Biochemist: The target is the HNH domain-containing protein from Nostocales, perhaps a single domain of it: MLTKKICIEYYGINCYVCGFNFEKFYGEIGQGFTHIHHLISLSQINQEYEVYPVQDLRPVCPNCHAMIHRKNPPYTIEQIKNILE
The starting binder is an antibody Fv, heavy chain (HC) and light chain (LC), each numbered sequentially: VH: EVQLQESGPSLVKPSQTLSLTCSVTGDSLRTAISSWIRKFPGNKLEYMGYIYDETEIYYHPSLKSRISITRDTSKNQYYLQLNSVTTEDTATYYCASYPDKVWGAGTTVTVSS VL: DIVLTQSPATLSVTPGDSVSLSCRASQSLGLLFHWYQQKSHESPRLLIKYLSIRNSGIPSRFSGSGSGTDFTLSINSVETEDFGMYFCQQPYKHSRTFGGGTKLEIK

The two are predicted to dock like this:
């Protein structure tokens, strides 16, 4: 949970892909809410490694997070952003 | 293990452009935040800026009119260009990589006529 | 721009003493706060990341604490290898600054 807090403090709470803010849209129940996407798939790593909360993690809304995982291996952040443009 | 090494001139004349290269060796699973930091005489550190990719670049506000940080991923290098230098730009220049938390050895640049 | 003010500027101690180095921020900070050490003729090295987490390989005599605007690096039982410069740093994405440093020297 510490890595999630650091990620959010660095990037902010808005979706890194689309900018969605849960508190702005849903009010108080949306406060502090986001998903966290791991840029490096943890299932593809068989050895111990340190999670770097700024390099490895991005805050994303559930909608963008689901779209990222529509294929295997997942779409990159760049690929999803390019789709939205 | 990631390693960084600075290279470039040790003496630059006032009004010229300072150009430094950071060479990166070793494997990483991550795109790095590739930084330049300098240490002035008197032991003061200044974070000059970073490049993450061509769209995510930060420059210190006091430098932004004359600094450029670029990269060449095919050579595993990134670069510092500082235009219109003065004697106040005399410093030891470090490249540094986050999240690997590795610094180069530093290169001392003197700006003098 | 976030200003980090370190005190004292110089701290003279005998090996075995325990010391605290102070860093004050011009505005409230969260977890994005680091401490670096730089010995003579060496590159800076990261001691404490994200307020209180020791970087890999850093001895347990080093610890970081603080909240709001006041932050402290503690060195329990200073060793001769600890003398040098100490810098606090805030690594926020859009504002990155170092403190002015504290020199830890032998008394």
């Amino acid at each position: 949970m510490l890595t999630k807090k650091i990620c959010i403090e660095y990037y902010g709470i808005n979706c890194y892909v689309c900018g969605f803010n849960f508190e702005k849209f849903y009010g108080e129940i949306g406060q502090g809410f986001t998903h966290i996407h791991h840029l490096i798939s943890l299932s593809q790593i068989n050895q111990e490694y340190e999670v770097y909360p700024v390099q490895d993690l991005r805050p994303v809304c559930p909608n963008c997070h689901a779209m990222i995982h529509r294929k295997n291996p997942p779409y990159t952040i760049e690929q999803i952003k390019n789709i939205l443009e | 293990e990631v390693q960084l090494q600075e290279s470039g001139p040790s003496l630059v004349k006032p009004s010229q452009t300072l150009s430094l290269t950071c060479s990166v060796t070793g494997d990483s699973l991550r795109t790095a935040i590739s930084s330049w930091i300098r240490k002035f005489p008197g032991n003061k550190l200044e974070y000059m800026g970073y490049i993450y990719d061509e769209t995510e670049i930060y420059y210190h506000p006091s430098l932004k009119s004359r600094i450029s940080i670029t990269r060449d991923t095919s050579k595993n290098q990134y670069y510092l260009q500082l235009n219109s230098v003065t004697t106040e730009d005399t410093a030891t220049y470090y490249c540094a990589s986050y999240p690997d938390k590795v610094w180069g050895a530093g290169t001392t640049v003197t700006v003098s006529s | 721009d976030i200003v980090l003010t370190q005190s004292p500027a110089t701290l003279s101690v005998t090996p075995g003493d325990s010391v605290s180095l102070s860093c004050r921020a011009s505005q409230s900070l969260g977890l994005l706060f680091h401490w670096y050490q730089q010995k003579s003729h060496e590159s800076p090295r990261l001691l404490i990341k994200y307020l209180s987490i020791r970087n890999s390989g850093i001895p347990s005599r080093f610890s970081g604490s603080g909240s709001g605007t006041d932050f402290t690096l503690s060195i329990n039982s200073v060793e001769t290898e600890d003398f040098g410069m100490y810098f606090c740093q805030q690594p926020y994405k859009h504002s990155r600054t170092f403190g002015g440093g504290t020199k830890l020297e032998i008394k």
What we discuss is what a structure prediction model expects, outcomes and contacts alike, and real binding may differ. Take the first mutant: LC L32->E + Y92->R + K93->Y, with L32 in CDR-L1 and the other two in CDR-L3. How does it fare against the starting design?

Structural biologist: It scores far below, so the starting design stays the reference. There, LC L32 packs against target E9 and Y10 and its backbone hydrogen-bonds to E9. LC Y92 also hydrogen-bonds to E9, and LC K93 lies against Y10. The model finds no trustworthy placement for the mutant. One likely contributor is LC E32, which swaps a greasy contact for a negative charge beside the acidic E9, but the three mutations can't be separated.

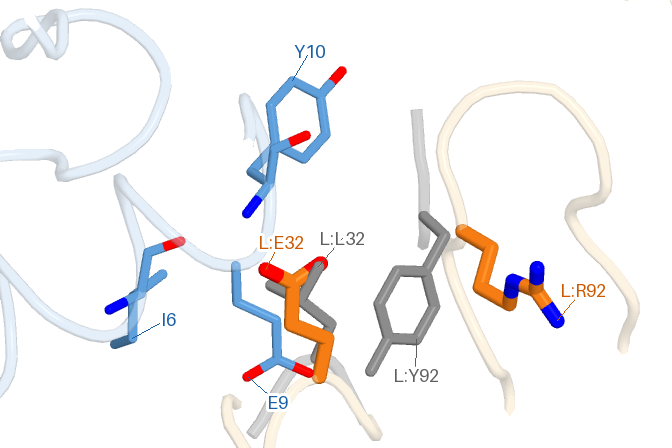
Close-up of LC L32->E and Y92->R laid onto the earlier design's pose, with the old side chains gray, the new ones orange and target residues I6, E9 and Y10 blue. Only one of the repeated predictions is pictured each time, with dashes for its possible hydrogen bonds; the discussion ignores those that don't recur across predictions.

Biochemist: Next, HC E54->L + HC Y98->N + LC P91->F, in CDR-H2, CDR-H3 and CDR-L3.

Structural biologist: This mutant comes out ahead in the prediction and becomes the reference. LC F91 now packs on target Y10 and V54, where the proline made only slight contact with Y10. HC N98 gives up the tyrosine's packing on V54 and Q55, and position 54 has no steady contact before or after. The new aromatic surface may be what helps, though the mutations arrive together. Elsewhere, HC Y50 gains a hydrogen bond to Y10, while LC Y92 loses its contacts with E9.

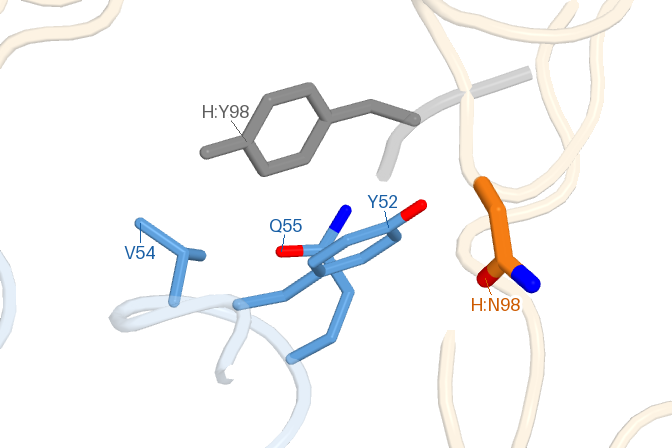
Close-up of HC Y98->N, with target residues Y52, V54 and Q55.

Biochemist: On that reference, HC T31->I in CDR-H1 + HC Y50->P in CDR-H2?

Structural biologist: It scores level with the reference, which stays. HC P50 has no hydroxyl, so the hydrogen bond from HC Y50 to target Y10 goes, and HC Y52 loses its hydrogen bonds to Q55 and R58. In return, the backbone of HC I31 bonds to Q55, HC R30 packs on Y49 and HC L54 packs on Y16. The gains and losses plausibly offset each other.

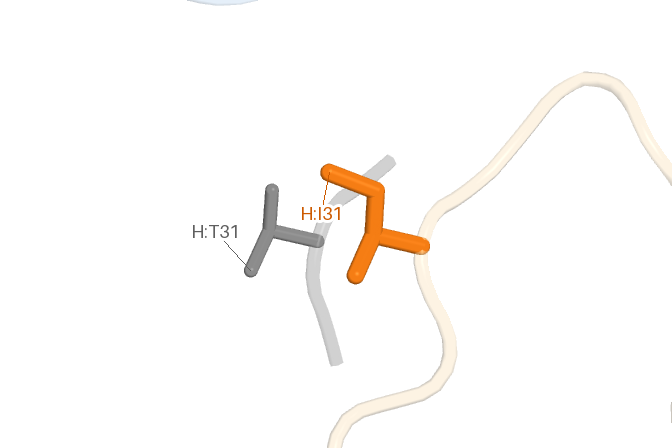
Close-up of HC T31->I, with no target residue near enough to be drawn.

Biochemist: HC T31->N + I33->L in CDR-H1, with HC K101->D in CDR-H3?

Structural biologist: Again there is no real difference in silico, and the reference is kept. HC L33 packs on target Q55 just as the isoleucine does, which fits a swap between two aliphatic side chains of equal size. HC T31 and K101 make only faint contacts, and their replacements make none that last. HC Y50 and Y52 lose hydrogen bonds to Y10 and R58, while HC E56 gains a salt bridge with R58.

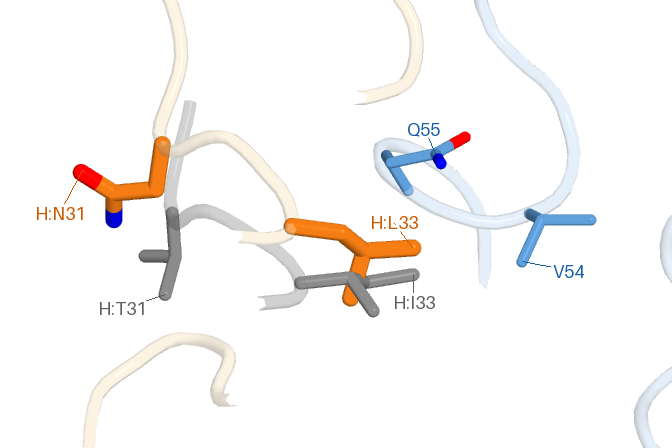
Close-up of HC I33->L and T31->N, with target residues V54 and Q55.

Biochemist: HC Y52->F in CDR-H2 + LC L32->W in CDR-L1?

Structural biologist: This one underperforms by a wide margin, and the reference holds. HC Y52 packs on target Q55 and R58 and hydrogen-bonds to both; phenylalanine keeps the ring but not the hydroxyl. Yet two earlier mutants lose the bond to R58 at no predicted cost, so that alone is a weak explanation. The much larger tryptophan may not fit where LC L32 sits against E9 and Y10. With no reliable pose, the blame can't be assigned.

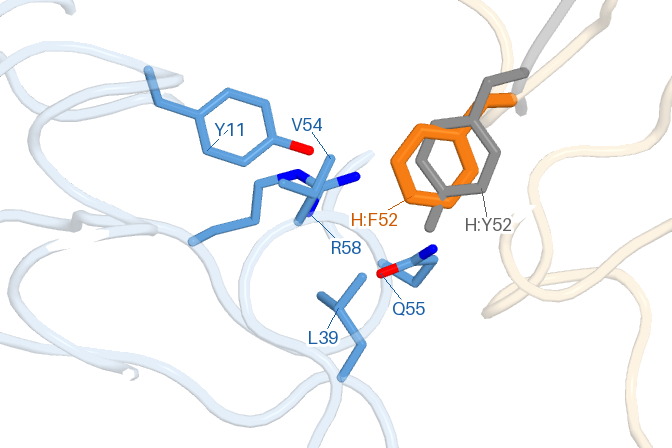
Close-up of HC Y52->F, with target residues Y11, L39, V54, Q55 and R58.

Biochemist: HC N98->D + P99->D in CDR-H3, together with LC L31->K in CDR-L1?

Structural biologist: Binding is predicted to be strongly impaired, so the reference remains. HC N98 and P99 brush target Y52 and Q55, while LC L31 packs on K5, I6 and E9 and bonds to E9 through its backbone. The mutant has no dependable pose. Two adjacent negative charges in CDR-H3, facing uncharged residues, could be costly, but this mutant can't separate them from the lysine.

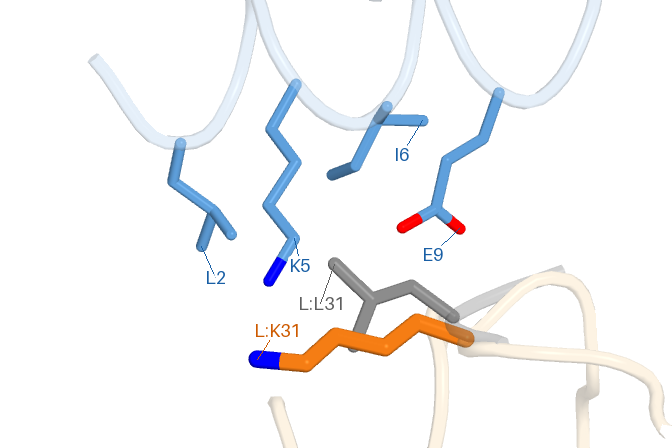
Close-up of LC L31->K laid onto the earlier design's pose, with target residues L2, K5, I6 and E9.

Biochemist: HC R30->G in CDR-H1 + LC K49->D in the light-chain framework?

Structural biologist: The mutant falls behind the reference, which is retained. HC R30 forms a salt bridge with target D56, hydrogen-bonds to the backbone of E50 and packs on Y52; glycine has no side chain to do any of that. LC K49 pairs with E50, and aspartate puts a like charge there instead. Losing both basic side chains against an acidic patch is a reasonable explanation.

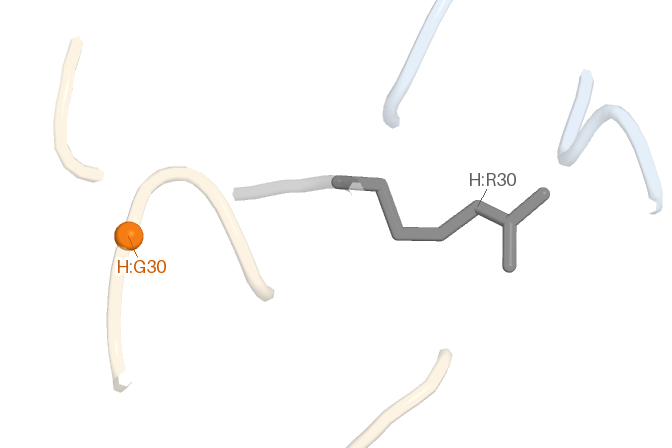
Close-up of HC R30->G, with the old binder laid onto the new pose and no target residue near enough to be drawn.

Biochemist: A milder change at the same place: HC R30->K, with LC L29->Y in CDR-L1?

Structural biologist: It too scores below the reference, which is unchanged. Lysine keeps the positive charge, yet in the model HC K30 holds none of the arginine's contacts with E50, Y52 or D56. Position 30 therefore seems to need arginine's larger, more versatile head group, not just its charge. LC Y29 touches E9 as lightly as the leucine does, though its share in the result is unknown.

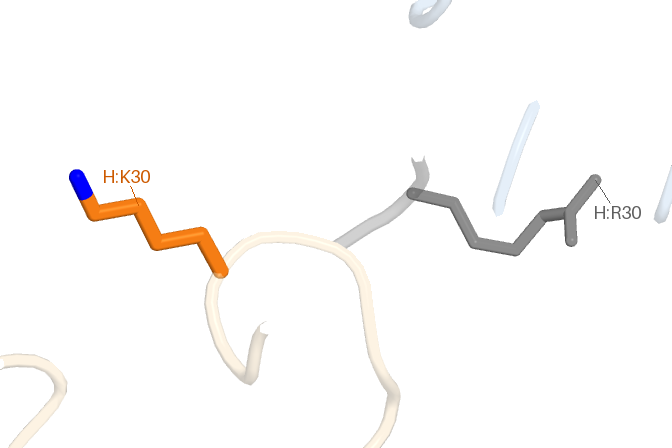
Close-up of HC R30->K, with the old binder laid onto the new pose and no target residue near enough to be drawn.

Biochemist: HC K101->A + LC L29->M + LC L31->R?

Structural biologist: It ties with the reference, so nothing is carried forward. LC R31 shifts its packing to target L2 but keeps the backbone bond to E9, which doesn't depend on the side chain; that may be why the change is tolerated. HC Y52 loses its contacts with R58, while HC D53 gains a salt bridge to the same residue.

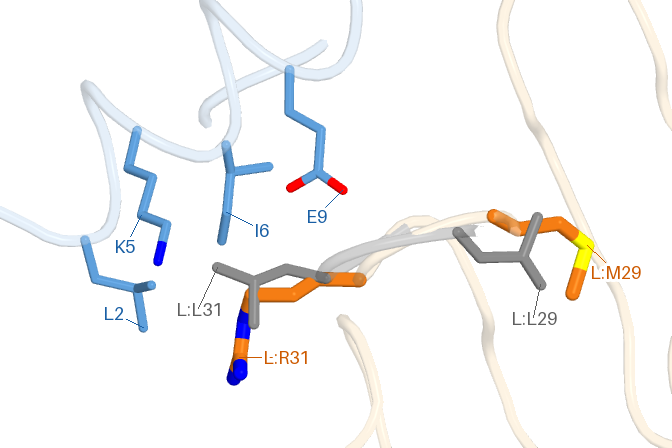
Close-up of LC L31->R and L29->M, with target residues L2, K5, I6 and E9.

Biochemist: HC K101->D again, now with LC Y92->R?

Structural biologist: The pair outperforms the reference in silico and replaces it. The contacts don't really explain why. HC D101 has no steady partner, and LC R92 only grazes target Y10. HC P99 now packs on Q55 and LC K93 on Y10, but hydrogen bonds from HC Y50 and LC H94 to Y10, and from HC E56 to Y16, disappear.

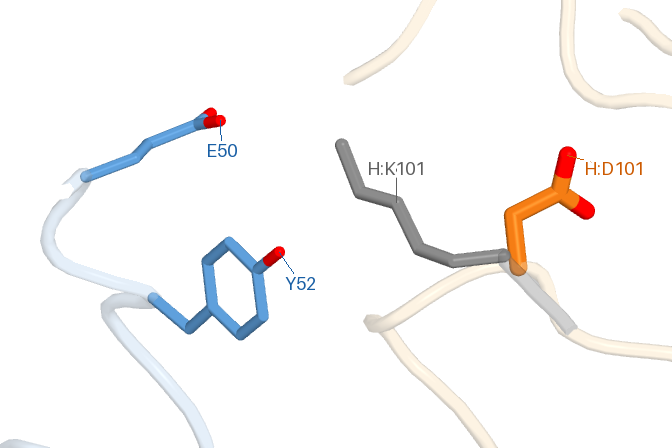
Close-up of HC K101->D, with target residues E50 and Y52.

Biochemist: Against this new reference, HC P99->L + LC Y50->K + LC R92->Y, where LC Y50 belongs to CDR-L2?

Structural biologist: It scores far below, and the reference stands. LC Y50 packs on target I6 and P53, a greasy spot where a charged lysine is a poor substitute for an aromatic ring. HC P99 packs on Y52 and Q55. No credible pose survives, so the lysine is a suspect, not a proven cause.

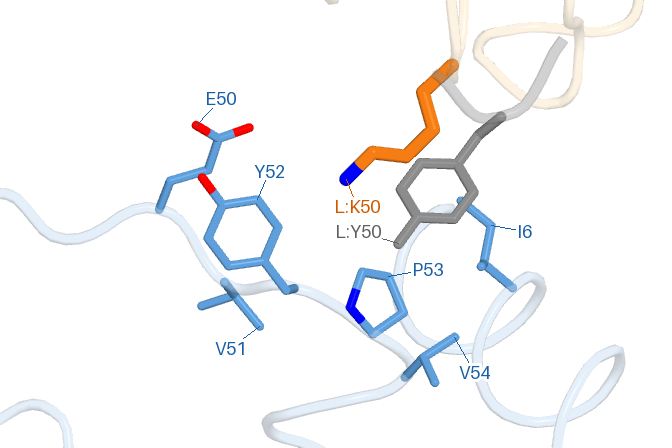
Close-up of LC Y50->K, with target residues I6, E50, V51, Y52, P53 and V54.

Biochemist: HC T31->Y + HC P99->M + LC Y50->D?

Structural biologist: Another steep drop in the prediction, with the reference untouched. Aspartate at LC 50 again sets a charge against I6 and P53, which is unlikely to suit them. HC P99 loses its proline, and HC T31, whose backbone bonds to Q55, becomes a bulky tyrosine. The model can't place this mutant with confidence either, so the three effects stay tangled.

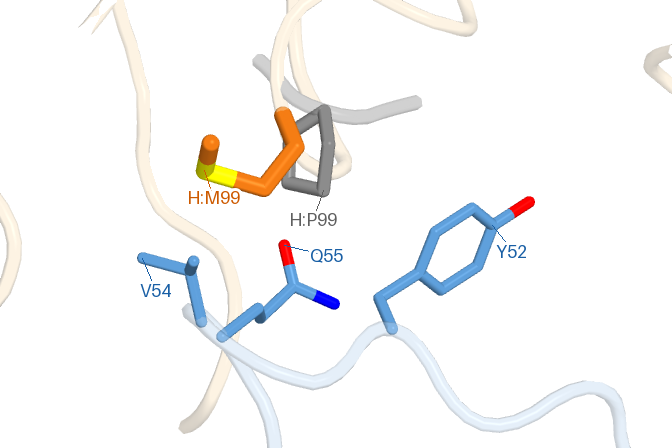
Close-up of HC P99->M, with target residues Y52, V54 and Q55.

Biochemist: LC Y50->V + LC F91->E?

Structural biologist: Binding is predicted to be much poorer, and the reference is kept. Valine is greasy but far smaller than tyrosine, so it offers less surface to I6 and P53. Glutamate at LC 91 replaces the ring that packs on target Y10 with a charge. Either could do the damage, and the pose is too uncertain to tell.

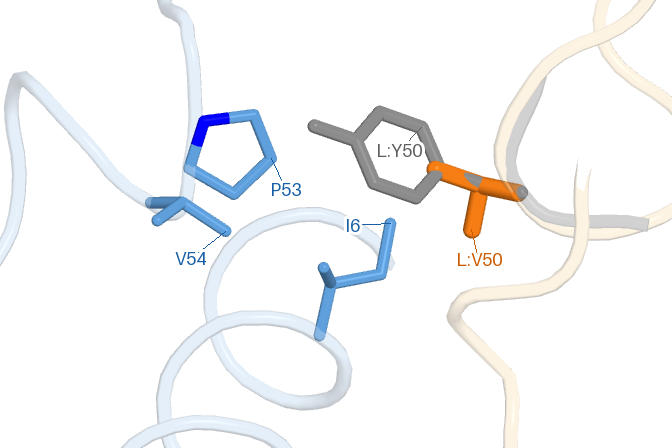
Close-up of LC Y50->V laid onto the earlier design's pose, with target residues I6, P53 and V54.

Biochemist: HC A32->S in CDR-H1 + LC L31->K?

Structural biologist: The mutant matches the reference, which stays. LC K31 still packs on target I6 and keeps its backbone bond to E9, losing only the contact with K5. So lysine here is tolerable, which shifts suspicion for the earlier L31->K failure towards its CDR-H3 aspartates. HC S32 has no steady contact, and HC Y50 regains its hydrogen bond to Y10.

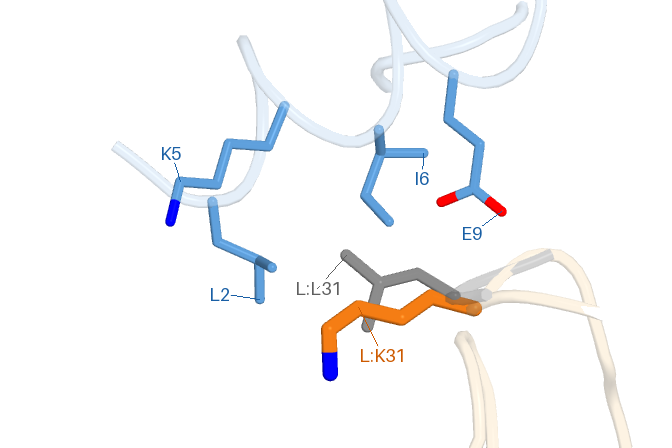
Close-up of LC L31->K, with target residues L2, K5, I6 and E9.

Biochemist: HC I33->L + LC R96->F, the latter in CDR-L3?

Structural biologist: It comes out ahead and becomes the reference. HC L33 keeps the packing on target Q55. LC F96 trades the arginine's hydrogen bond to Y10 for packing on it, and ring against ring is a plausible source of the gain. HC L29 also packs on I40 and Y49, and HC Y50 hydrogen-bonds to Y10, while HC Y52 loses its bond to R58.

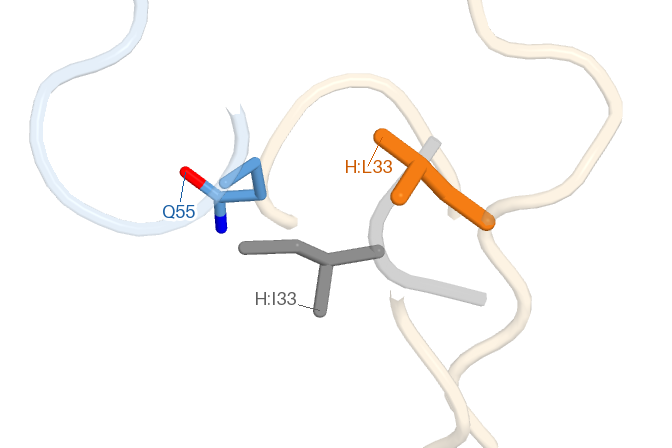
Close-up of HC I33->L, with the old binder laid onto the new pose and target residue Q55.

Biochemist: HC T31->N + HC A32->S?

Structural biologist: This mutant scores below the reference. Both new polar side chains touch the target only lightly, while HC L29 loses its packing on I40 and Y49, and HC L33 its packing on Q55. The lost greasy contacts probably outweigh HC E56's new salt bridge with R58 and LC H94's new contacts with Y10.

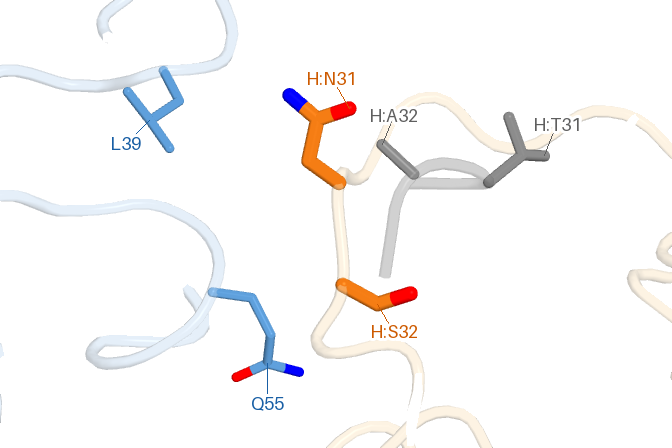
Close-up of HC T31->N and A32->S, with the old binder laid onto the new pose and target residues L39 and Q55.

Biochemist: Which design is best overall, then?

Structural biologist: The one with HC I33->L + LC R96->F, built on the two earlier gains. It is predicted to bind far better than the starting design, with a confident interface: VH: EVQLQESGPSLVKPSQTLSLTCSVTGDSLRTALSSWIRKFPGNKLEYMGYIYDLTEIYYHPSLKSRISITRDTSKNQYYLQLNSVTTEDTATYYCASNPDDVWGAGTTVTVSS VL: DIVLTQSPATLSVTPGDSVSLSCRASQSLGLLFHWYQQKSHESPRLLIKYLSIRNSGIPSRFSGSGSGTDFTLSINSVETEDFGMYFCQQFRKHSFTFGGGTKLEIK

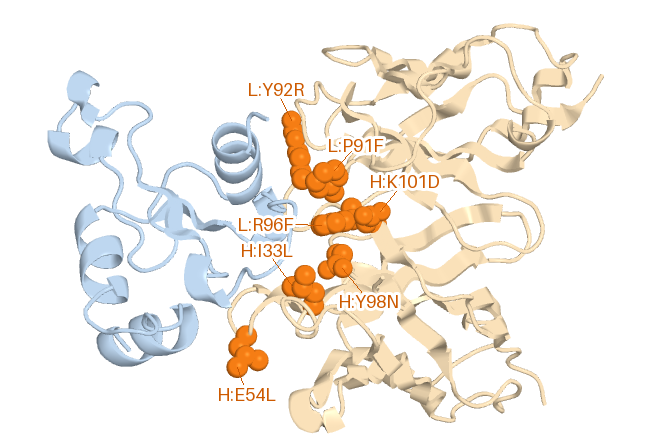
The whole final complex, with the target pale blue, the binder pale orange and the side chains that differ from the start shown as orange spheres.

Biochemist: What does this target want from a binder?

Structural biologist: The predictions favor aromatic side chains around target Y10: LC F91 and F96 pack on it, and each arrived in a mutant that gained. They favor tyrosine at LC 50 against I6 and P53, since lysine, aspartate and valine all sit in mutants that fell far behind, though always with partners.

For the acidic patch at E50 and D56, keep arginine at HC 30; glycine and lysine both accompany losses. LC K49 pairs with E50, and its one replacement, aspartate, came alongside a loss at HC 30.

Keep leucine at LC 32 beside E9 and Y10, as glutamate and tryptophan both appear in failures. In CDR-H1, HC L29 and L33 supply greasy packing on I40, Y49 and Q55. Keep HC P99 against Y52 and Q55, because aspartate, leucine and methionine all occur in failed mutants, again never alone.

There is freedom at LC 31, where the backbone bond to E9 survives lysine or arginine, and at HC 101, which makes no steady contact. Above all, avoid placing acids next to E9 or E50, or charges where the target offers a greasy surface.